Researcher: How does a small helical protein grip a patch of exposed aromatic and aliphatic side chains while also satisfying the acidic groups and bare backbone around it? That is the problem posed by this site on a capsid protein, where strands meet loops.

The target sequence is: MTNDFQIQLLRFINDLKLPITARIDFLTHDEDLVIFTLPGGKVDKTFMDGTQEVRLPYQFAIKTKDNEKGNRVLWMINEALSQFNLDIPSGNGSYQFLSMTLSKPFLEGVDEQGFYVYLLQIEAHLEIGGNS

The starting binder, a 68-residue minibinder, is: DERDGLTEEEARALPEAIRRYMQANGQRDAELATELSFIYAMGPAYYEKRGMTPEQARQLVEEFLAAN

Modelled complex:
């Protein structure tokens, strides 16, 4: 059973009705908002029945010529994912959502064409394999 | 388009090479693909503040494309 967290995260983000639609990919040469997986996921704990608690890193990146939009979109995402009662449940039972750790949005840079790139890193805390 | 960056052919080839690399290696070895994706998307705005020269960036892209 494939862990579907990335797909459920994408759906949650696109339900926020942001002024741009997110994709699971990396940035291109045009305006874009993407979610992609960062390296360095880790296992916090393994239980005797094979259940694991894991921390999986993801990154949001927005590229746009509209500086205010780029910053605002990532703060809207940060705010939505910082909710006290946040729950991003699996659609196929492959994980249980525990919590989310977030960084603050920051400006990575501005390219020569005038595109601003803002980044937001998150870490999803999930339980995998707990129903056996 | 030649701001010490990629040739048109490299710019066309790099995204698909990154996608193939990620499919084959998954998250386990994604650090290189992440760096290349930002070199692709941001050019000097990304790599110069990380201490990489345009020549080093181009070399990294060319070596990646030759291997992938």
């Amino acid at each position: 059973m494939t862990n579907d967290f990335q797909i459920q995260l994408l759906r949650f983000i696109n339900d926020l009705k942001l002024p741009i639609t997110a994709r699971i990919d990396f940035l291109t040469h045009d305006e874009d908002l993407v979610i992609f997986t960062l390296p360095g996921g880790k296992v916090d704990k393994t239980f005797m029945d094979g259940t694991q608690e894991v921390r999986l890193p993801y990154q949001f990146a927005i590229k746009t010529k509209d500086n205010e939009k780029g910053n605002r979109v990532l703060w809207m995402i940060n705010e939505a994912l910082s909710q006290f009662n946040l729950d991003i449940p699996s659609g196929n039972g492959s994980y249980q959502f525990l919590s989310m750790t977030l960084s603050k949005p920051f400006l990575e840079g501005v390219d020569e064409q005038g595109f601003y790139v803002y980044l937001l890193q998150i870490e999803a805390h999930l339980e995998i394999g707990g129903n056996s | 388009d030649e701001r010490d960056g990629l040739t048109e052919e490299e710019a066309r080839a790099l995204p698909e090479a990154i996608r193939r690399y990620m499919q084959a290696n998954g998250q386990r070895d994604a650090e290189l693909a992440t760096e290349l994706s930002f070199i692709y998307a941001m050019g000097p705005a990304y790599y110069e503040k990380r201490g990489m020269t345009p020549e080093q960036a181009r070399q990294l892209v060319e070596e990646f494309l030759a291997a992938n």

Modeller: All the structures and binding effects here come from computation, not experiment. The binder starts with its first helix against target Phe26 and Asp25. Its second helix crosses target Phe36 and Leu119, and a later loop reaches target Glu108. Each candidate is built on the running best and compared with it.

Researcher: Take E31T+Y40D. Binder Glu31 rests on target Pro39, while binder Tyr40 lies against target Thr28 and His29, with a backbone hydrogen bond to the histidine.

Modeller: The pair is computed to be unfavorable, and no reliable pose emerges. Both side chains get shorter, and aspartate cannot cover the surface a ring does. Lost packing is plausible, though either replacement could be responsible.

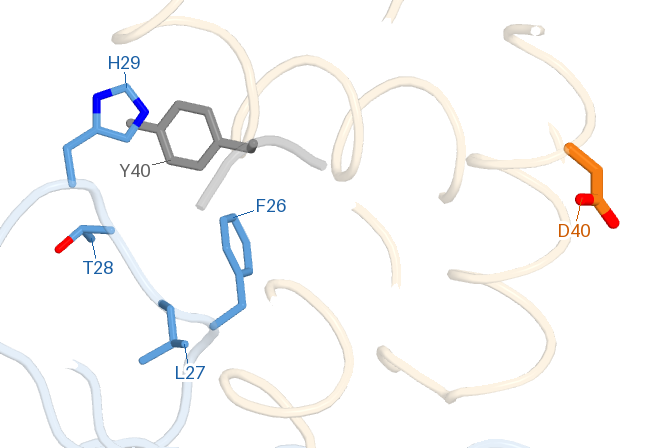
Y40D, overlaid on the earlier pose near target Thr28 and His29, with the old side chain gray, the new one orange and target residues blue. Dashes in these pictures mark polar contacts in a single prediction; the discussion ignores those that don't recur across predictions.

Researcher: What about I18R+A30Y? Binder Ile18, in the first helix, sits on target Phe26, and binder Ala30, in the second, grazes target Pro39.

Modeller: Predicted affinity decreases, and the binder's placement is uncertain. Arginine brings charge to a hydrophobic contact, and tyrosine may need more room than alanine leaves.

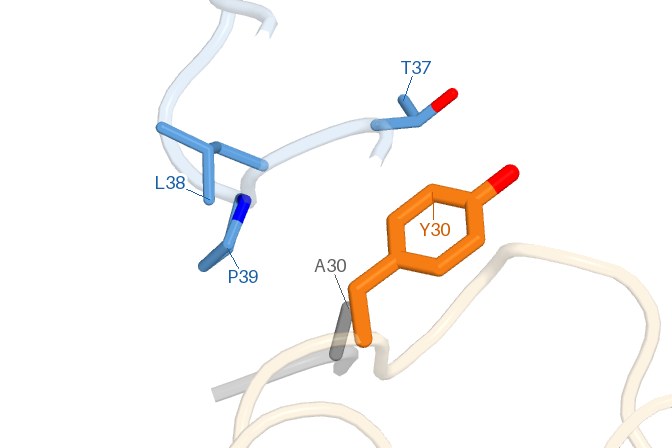
A30Y beside target Thr37, Leu38 and Pro39.

Researcher: R19K+R50K keeps both positive charges. Binder Arg19 forms a salt bridge with target Asp25 and touches Phe26, while binder Arg50, in the loop, pairs with target Glu108.

Modeller: This candidate is less likely to bind, by the model, and has no dependable pose. Charge alone seems insufficient at one or both positions. Arginine's flat guanidinium can meet both oxygens of a carboxylate in a way lysine cannot.

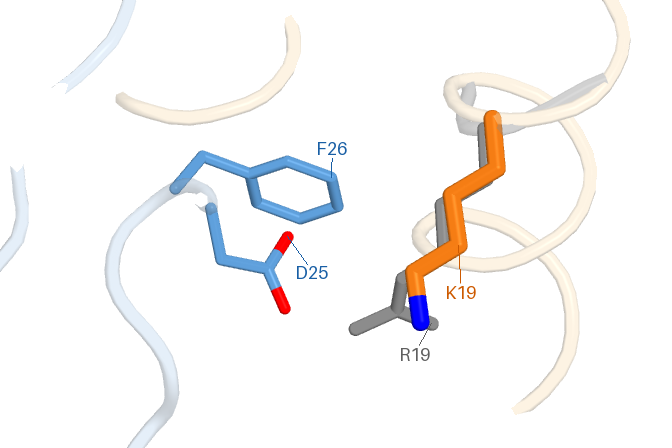
R19K, overlaid on the earlier pose near target Asp25 and Phe26.

Researcher: And I18D alone, replacing the isoleucine on target Phe26?

Modeller: It is computed to be unfavorable, leaving the docking unresolved. Pressing a carboxylate against a phenyl ring would strip away its water with little in return, so this position probably needs a nonpolar side chain.

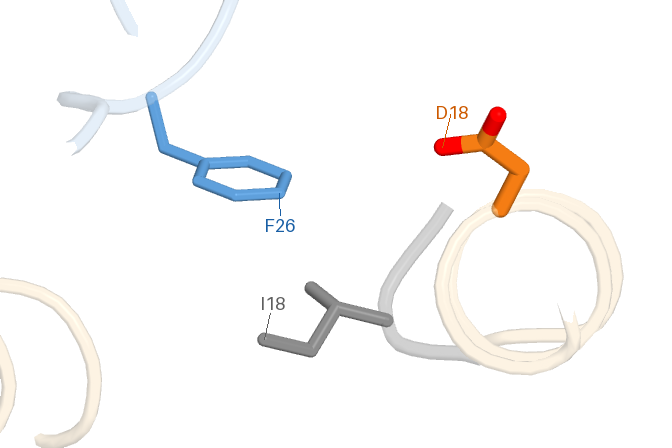
I18D, overlaid on the earlier pose near target Phe26.

Researcher: In M22N+Q27R, binder Met22 has no lasting target contact, and binder Gln27 leans on target Thr37 from the start of the second helix.

Modeller: Predicted affinity decreases, without a trustworthy complex to inspect. Asparagine suits a helix less well than methionine, and arginine may fit poorly against the target strand, but the two effects cannot be separated.

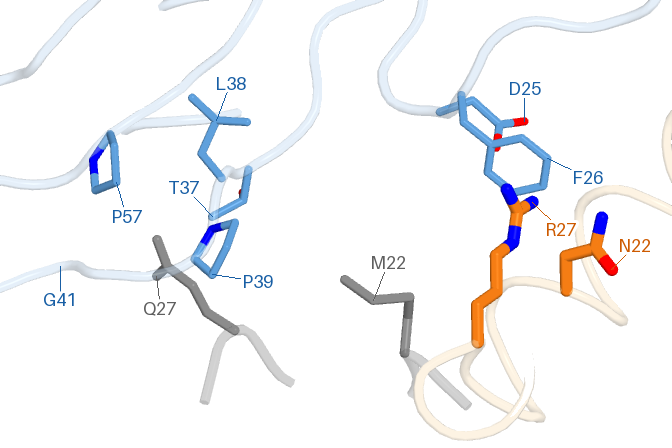
Q27R and M22N, overlaid on the earlier pose near target Asp25, Phe26, Thr37 and Pro39.

Researcher: Y46F removes only a hydroxyl. Binder Tyr46, in the third helix, just brushes target Glu108.

Modeller: By the model, it is less likely to bind, and no clear arrangement appears. So faint a contact does not explain that. The hydroxyl might support the binder's own structure.

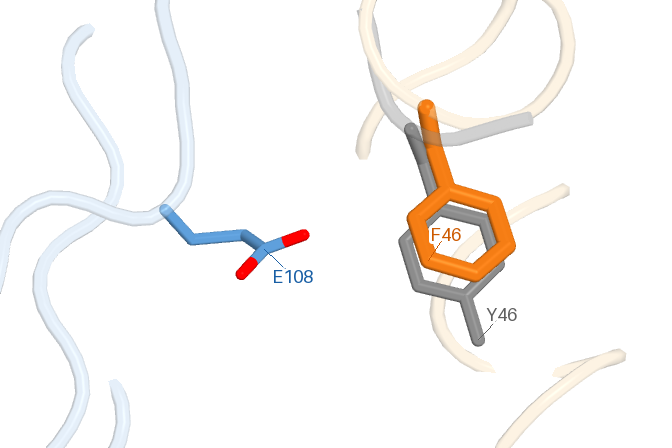
Y46F beside target Glu108.

Researcher: Consider R3Q+I18M+Q27K+A30E. Binder Arg3 skims target Glu112 and Gln113, Ile18 meets target Phe26, Gln27 meets target Thr37, and Ala30 grazes target Pro39.

Modeller: The combination is computed to be unfavorable, with its position on the target in doubt. Methionine keeps position 18 nonpolar, but it is more flexible, and the other replacements all alter charge. No single cause stands out.

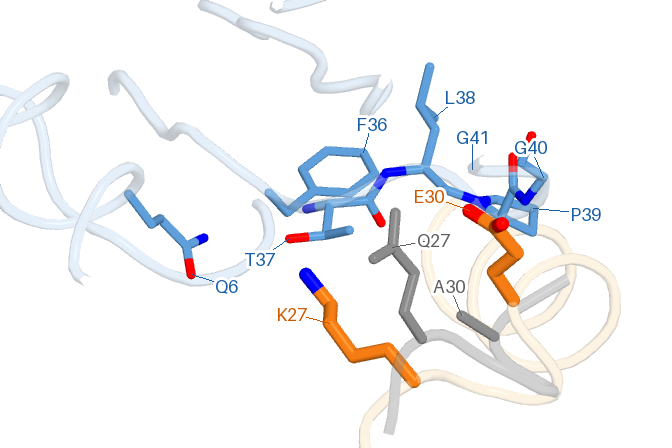
Q27K and A30E, overlaid on the earlier pose near target Phe36, Thr37 and Pro39.

Researcher: How about I18R+T34E+S37T+R50H? Binder Ile18 and Ser37 both touch target Phe26, binder Thr34 touches target Phe36, and binder Arg50 pairs with target Glu108.

Modeller: Predicted affinity decreases, and the model cannot settle on a pose. Charges now face both phenylalanines, and the shorter, mostly neutral histidine is a poor substitute in a salt bridge. Any of these could contribute.

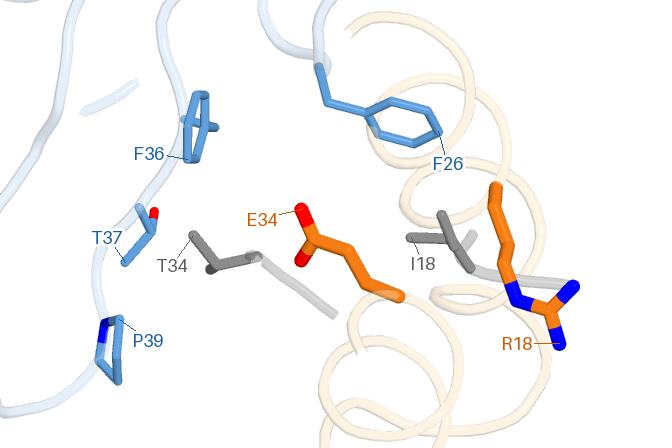
I18R and T34E, overlaid on the earlier pose near target Phe26 and Phe36.

Researcher: For A41F+R50A, binder Ala41 nestles against target Leu27, its backbone hydrogen-bonding to target Lys63. Binder Arg50 has that salt bridge to target Glu108.

Modeller: That pair is less likely to bind, by the model, and gives no convincing complex. Alanine cannot make the salt bridge, and a phenyl ring at 41 may push apart a spot where the chains approach closely.

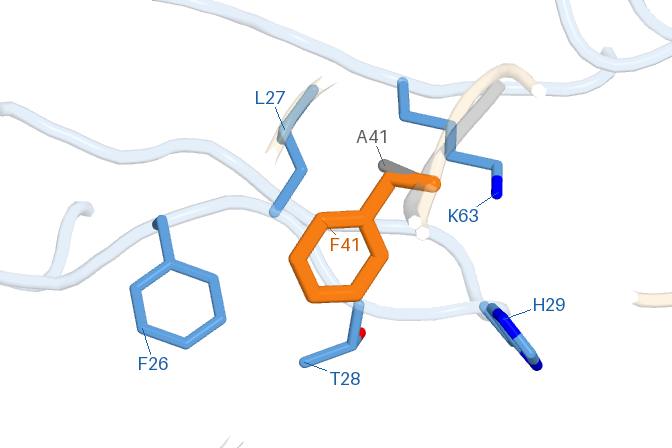
A41F, overlaid on the earlier pose near target Leu27, His29 and Lys63.

Researcher: What of A11E+T34I? Binder Ala11, in the first helix, makes no consistent target contact, and binder Thr34 rests on target Phe36.

Modeller: Predicted affinity increases, and both replacements enter the running best. Glu11 hydrogen-bonds to target His29, Ile34 reaches target Leu38 as well as Phe36, and binder Ala45 now meets target Asp111. Isoleucine keeps threonine's branched shape without the hydroxyl, which should suit those hydrophobic neighbors. Still, the gain belongs to the pair.

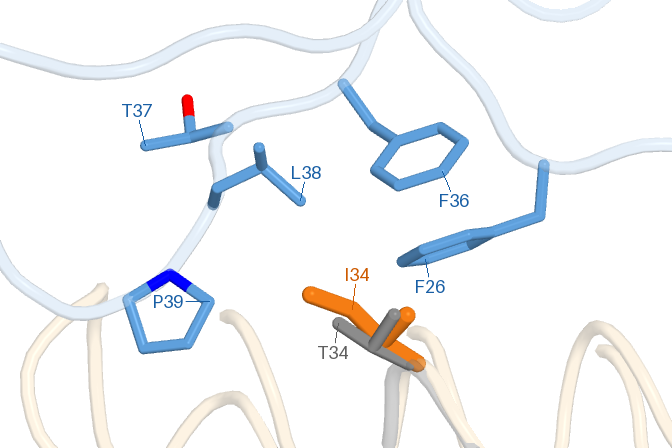
T34I beside target Phe36, Thr37 and Leu38.

Researcher: And S37N? Binder Ser37 sits midway along the second helix, against target Phe26.

Modeller: Predicted affinity is about the same, so the running best keeps serine. Asn37 touches target Phe26, Leu27 and Phe36 and hydrogen-bonds to the Leu27 backbone, while binder Phe38 also reaches that leucine. The cost of burying a polar amide may offset these contacts.

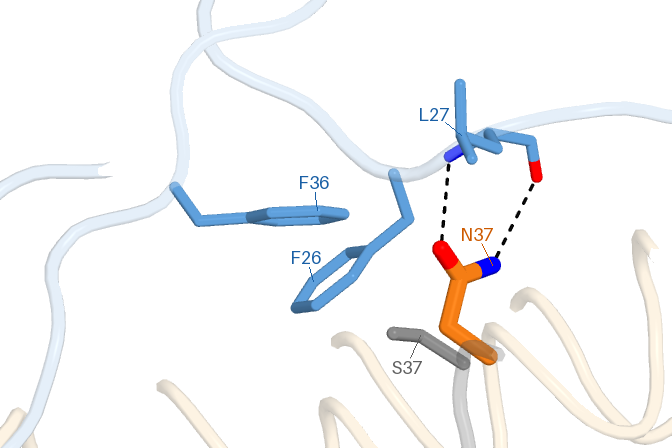
S37N beside target Phe26, Leu27 and Phe36.

Researcher: E11Q takes the charge off binder Glu11, which hydrogen-bonds to target His29.

Modeller: The replacement is computed to be roughly neutral, and Glu11 stays. Gln11 lies against the histidine without the hydrogen bond. That suggests neither the bond nor the charge is essential, and hints that Ile34 mattered more in the earlier pair.

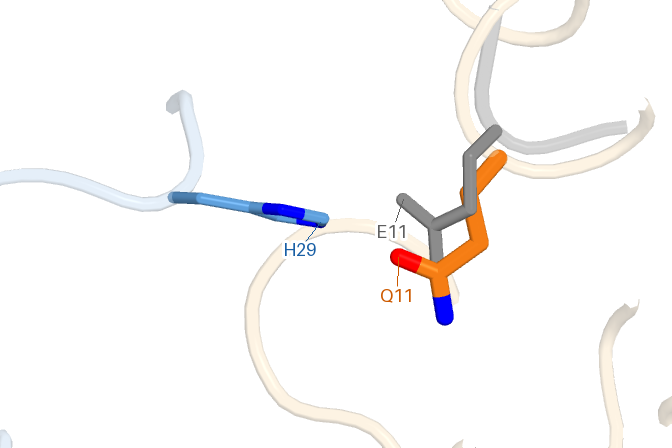
E11Q beside target His29.

Researcher: What does Q27P do? In the running best, binder Gln27 only brushes target Pro39.

Modeller: It makes the binder more likely to bind, by the model, and is carried forward. Pro27 sits against target Thr37. Proline disrupts the middle of a helix but is often comfortable at its start, where it may stiffen the backbone while offering a compact nonpolar surface.

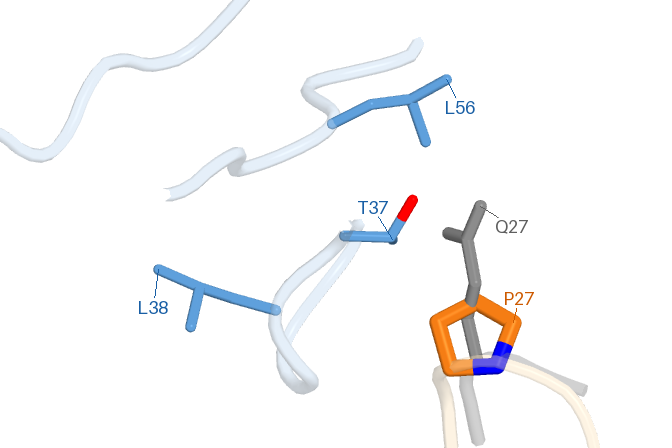
Q27P beside target Thr37, Leu38 and Leu56.

Researcher: Take I18T+K49A. Binder Ile18 lies on target Phe26. Binder Lys49, in the loop, forms a salt bridge with target Glu108 and a hydrogen bond to its backbone.

Modeller: Predicted affinity decreases sharply, and no pose is credible. Threonine is smaller and more polar than isoleucine, and alanine can make neither lysine interaction. Both ends of the interface may suffer at once.

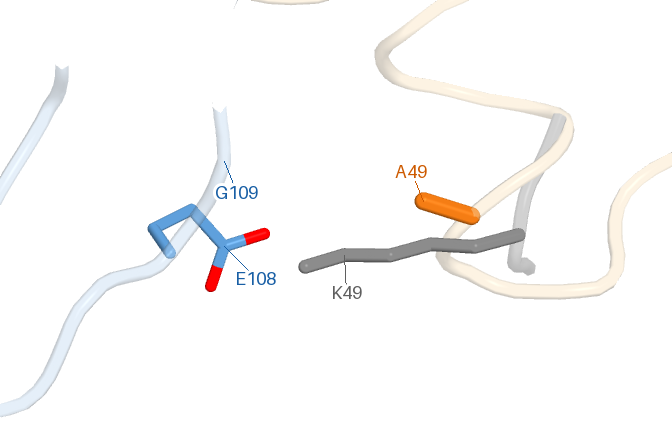
K49A, overlaid on the earlier pose near target Glu108 and Gly109.

Researcher: S37L puts a hydrophobic side chain where binder Ser37 touches target Phe26.

Modeller: That is computed to be strongly unfavorable, and the binder loses its defined placement. Asparagine is similar in size and is tolerated, so bulk alone is an unlikely explanation. Leucine may have the wrong shape, or it may cover the target Leu27 backbone without offering a hydrogen bond.

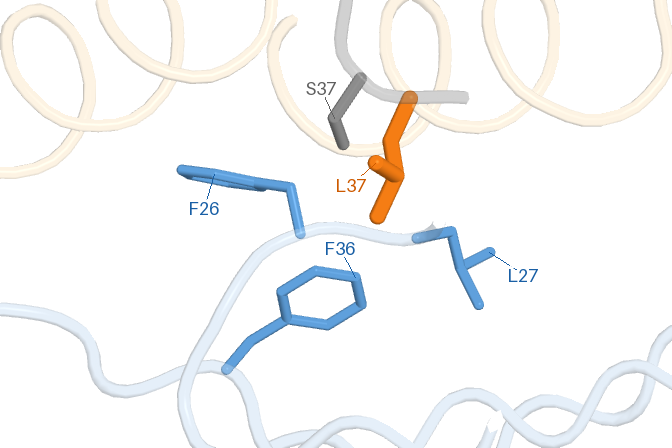
S37L beside target Phe26, Leu27 and Phe36.

Researcher: What about I18L+M22R+R28E+S37N? In the running best, binder Ile18, Met22 and Ser37 all contact target Phe26, and binder Arg28 skims target Pro39.

Modeller: Predicted affinity increases, and all four join the running best. Leu18 stays on target Phe26, and Arg22 touches that ring while forming a salt bridge with target Asp25. Glu28 rests on target Pro39 and hydrogen-bonds to the Gly40 backbone. Asn37 contacts target Phe26 and Leu27, again bonding to the leucine's backbone.

Elsewhere, binder Ala33 meets target Phe26 and binder Phe38 meets target Leu27. Binder Ile34 loses target Leu38, and binder Tyr46 loses a contact it had developed with target Glu108. Surrounding the ring while satisfying nearby polar groups probably helps. S37N alone is neutral, so the gain seems to need some of the others.

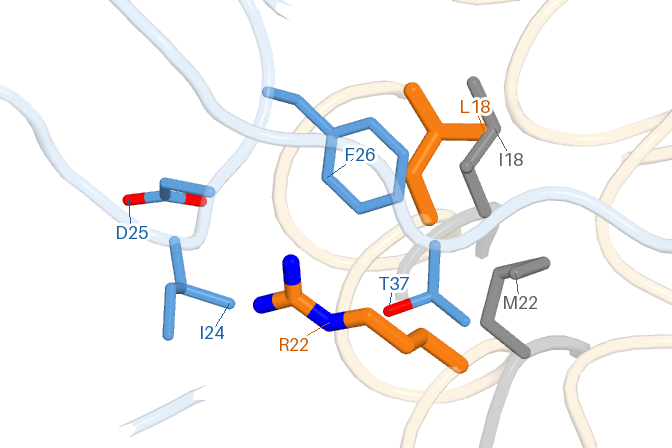
M22R and I18L beside target Ile24, Asp25 and Phe26.

Researcher: In L18Y+Y40L, binder Leu18 lies on target Phe26, and binder Tyr40 rests against target Thr28 and His29, hydrogen-bonding to the histidine.

Modeller: By the model, this candidate is far less likely to bind, and its docking is undetermined. Tyrosine may crowd position 18, while leucine at 40 lacks both the flat ring and the hydroxyl. Either could account for it.

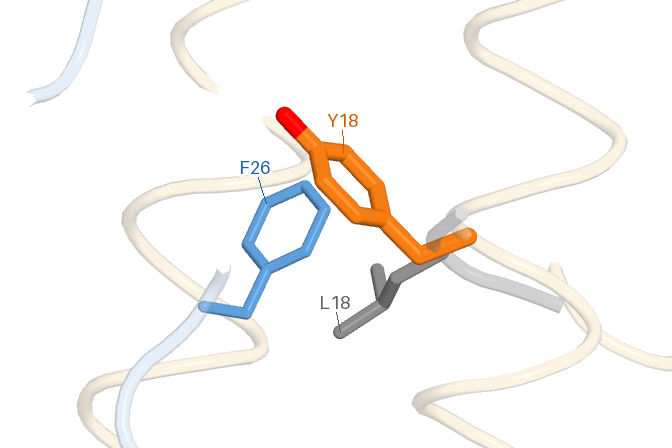
L18Y, overlaid on the earlier pose near target Phe26.

Researcher: And E31S+A33S? Binder Glu31 now only grazes target Pro39, and binder Ala33 sits against target Phe26.

Modeller: Predicted affinity decreases greatly, with no secure pose. Ser33 would place a hydroxyl against the ring. Serine also favors helix less than either residue it replaces, so the second helix itself may weaken.

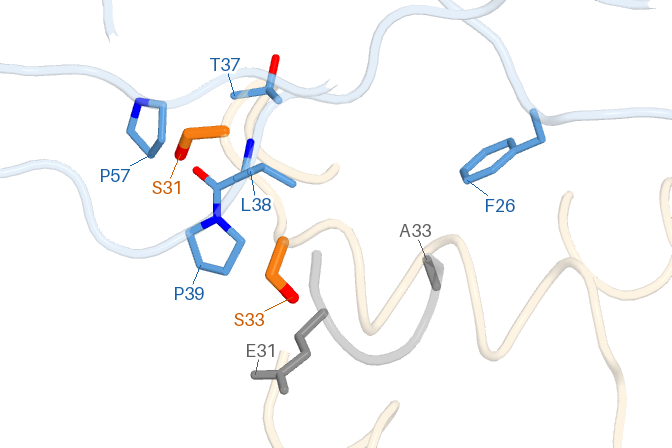
A33S and E31S, overlaid on the earlier pose near target Phe26 and Pro39.

Researcher: Consider N37V+P44Y. Binder Asn37 touches target Phe26 and Leu27 and bonds to the Leu27 backbone. Binder Pro44, in the third helix, has only a glancing contact with target Glu112.

Modeller: The pair is computed to be highly unfavorable, and the model cannot place it reliably. Valine's side chain cannot hydrogen-bond, which echoes the leucine result, but losing proline could also disturb the third helix.

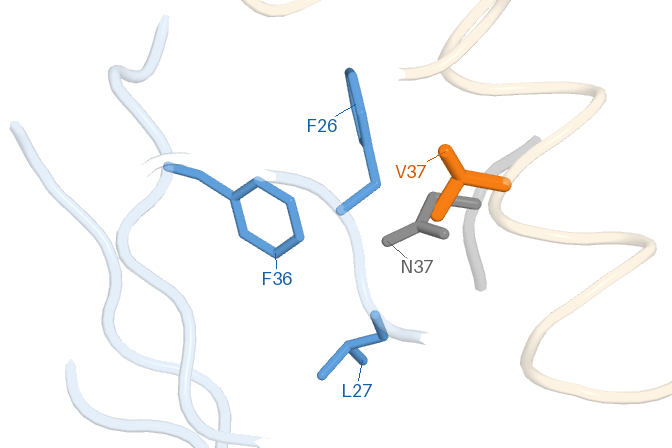
N37V, overlaid on the earlier pose near target Phe26, Leu27 and Phe36.

Researcher: Which design comes out best overall?

Modeller: The one carrying A11E+I18L+M22R+Q27P+R28E+T34I+S37N. It is far more likely to bind than the start, by the model, and its predicted interface is confident.

Its sequence is: DERDGLTEEEERALPEALRRYRQANGPEDAELAIELNFIYAMGPAYYEKRGMTPEQARQLVEEFLAAN

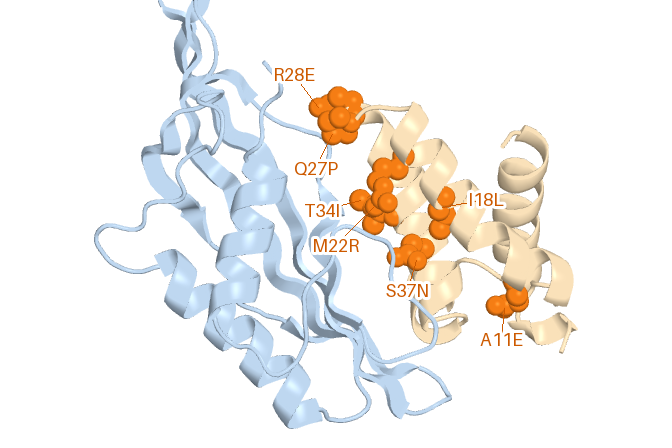
The whole final complex, with the target pale blue, the binder pale orange and side chains that differ from the start as orange spheres.

Researcher: So what does this target want from a binder?

Modeller: The predictions favor a close-fitting hydrophobic center. Around target Phe26, that means leucine or isoleucine at binder position 18 and alanine at 33. Binder Ile34 and Phe38 cover target Phe36, with Phe38 also reaching target Leu27 and Leu119. Binder Met42 lies over target Glu108, Gly109 and Val117, though neither it nor Phe38 is ever varied. Within this center, position 37 favors serine or asparagine, the latter bonding to the target backbone.

At the edges, they favor positive partners for the target's acids: binder Arg19 and Arg22 for Asp25, and binder Lys49 and Arg50 for Glu108. They also favor proline at binder position 27, against target Thr37. The best design has Glu28 at the target Gly40 backbone, Tyr40 at target His29 and a small Ala41 against target Leu27, while position 11 accepts glutamate or glutamine.

The clearest things to avoid, by the model, are aspartate at binder position 18, leucine at 37 and loss of the Tyr46 hydroxyl. Combined replacements add less certain warnings against charge facing target Phe36, bulk at binder position 41, and trimming the side chains that form the salt bridges.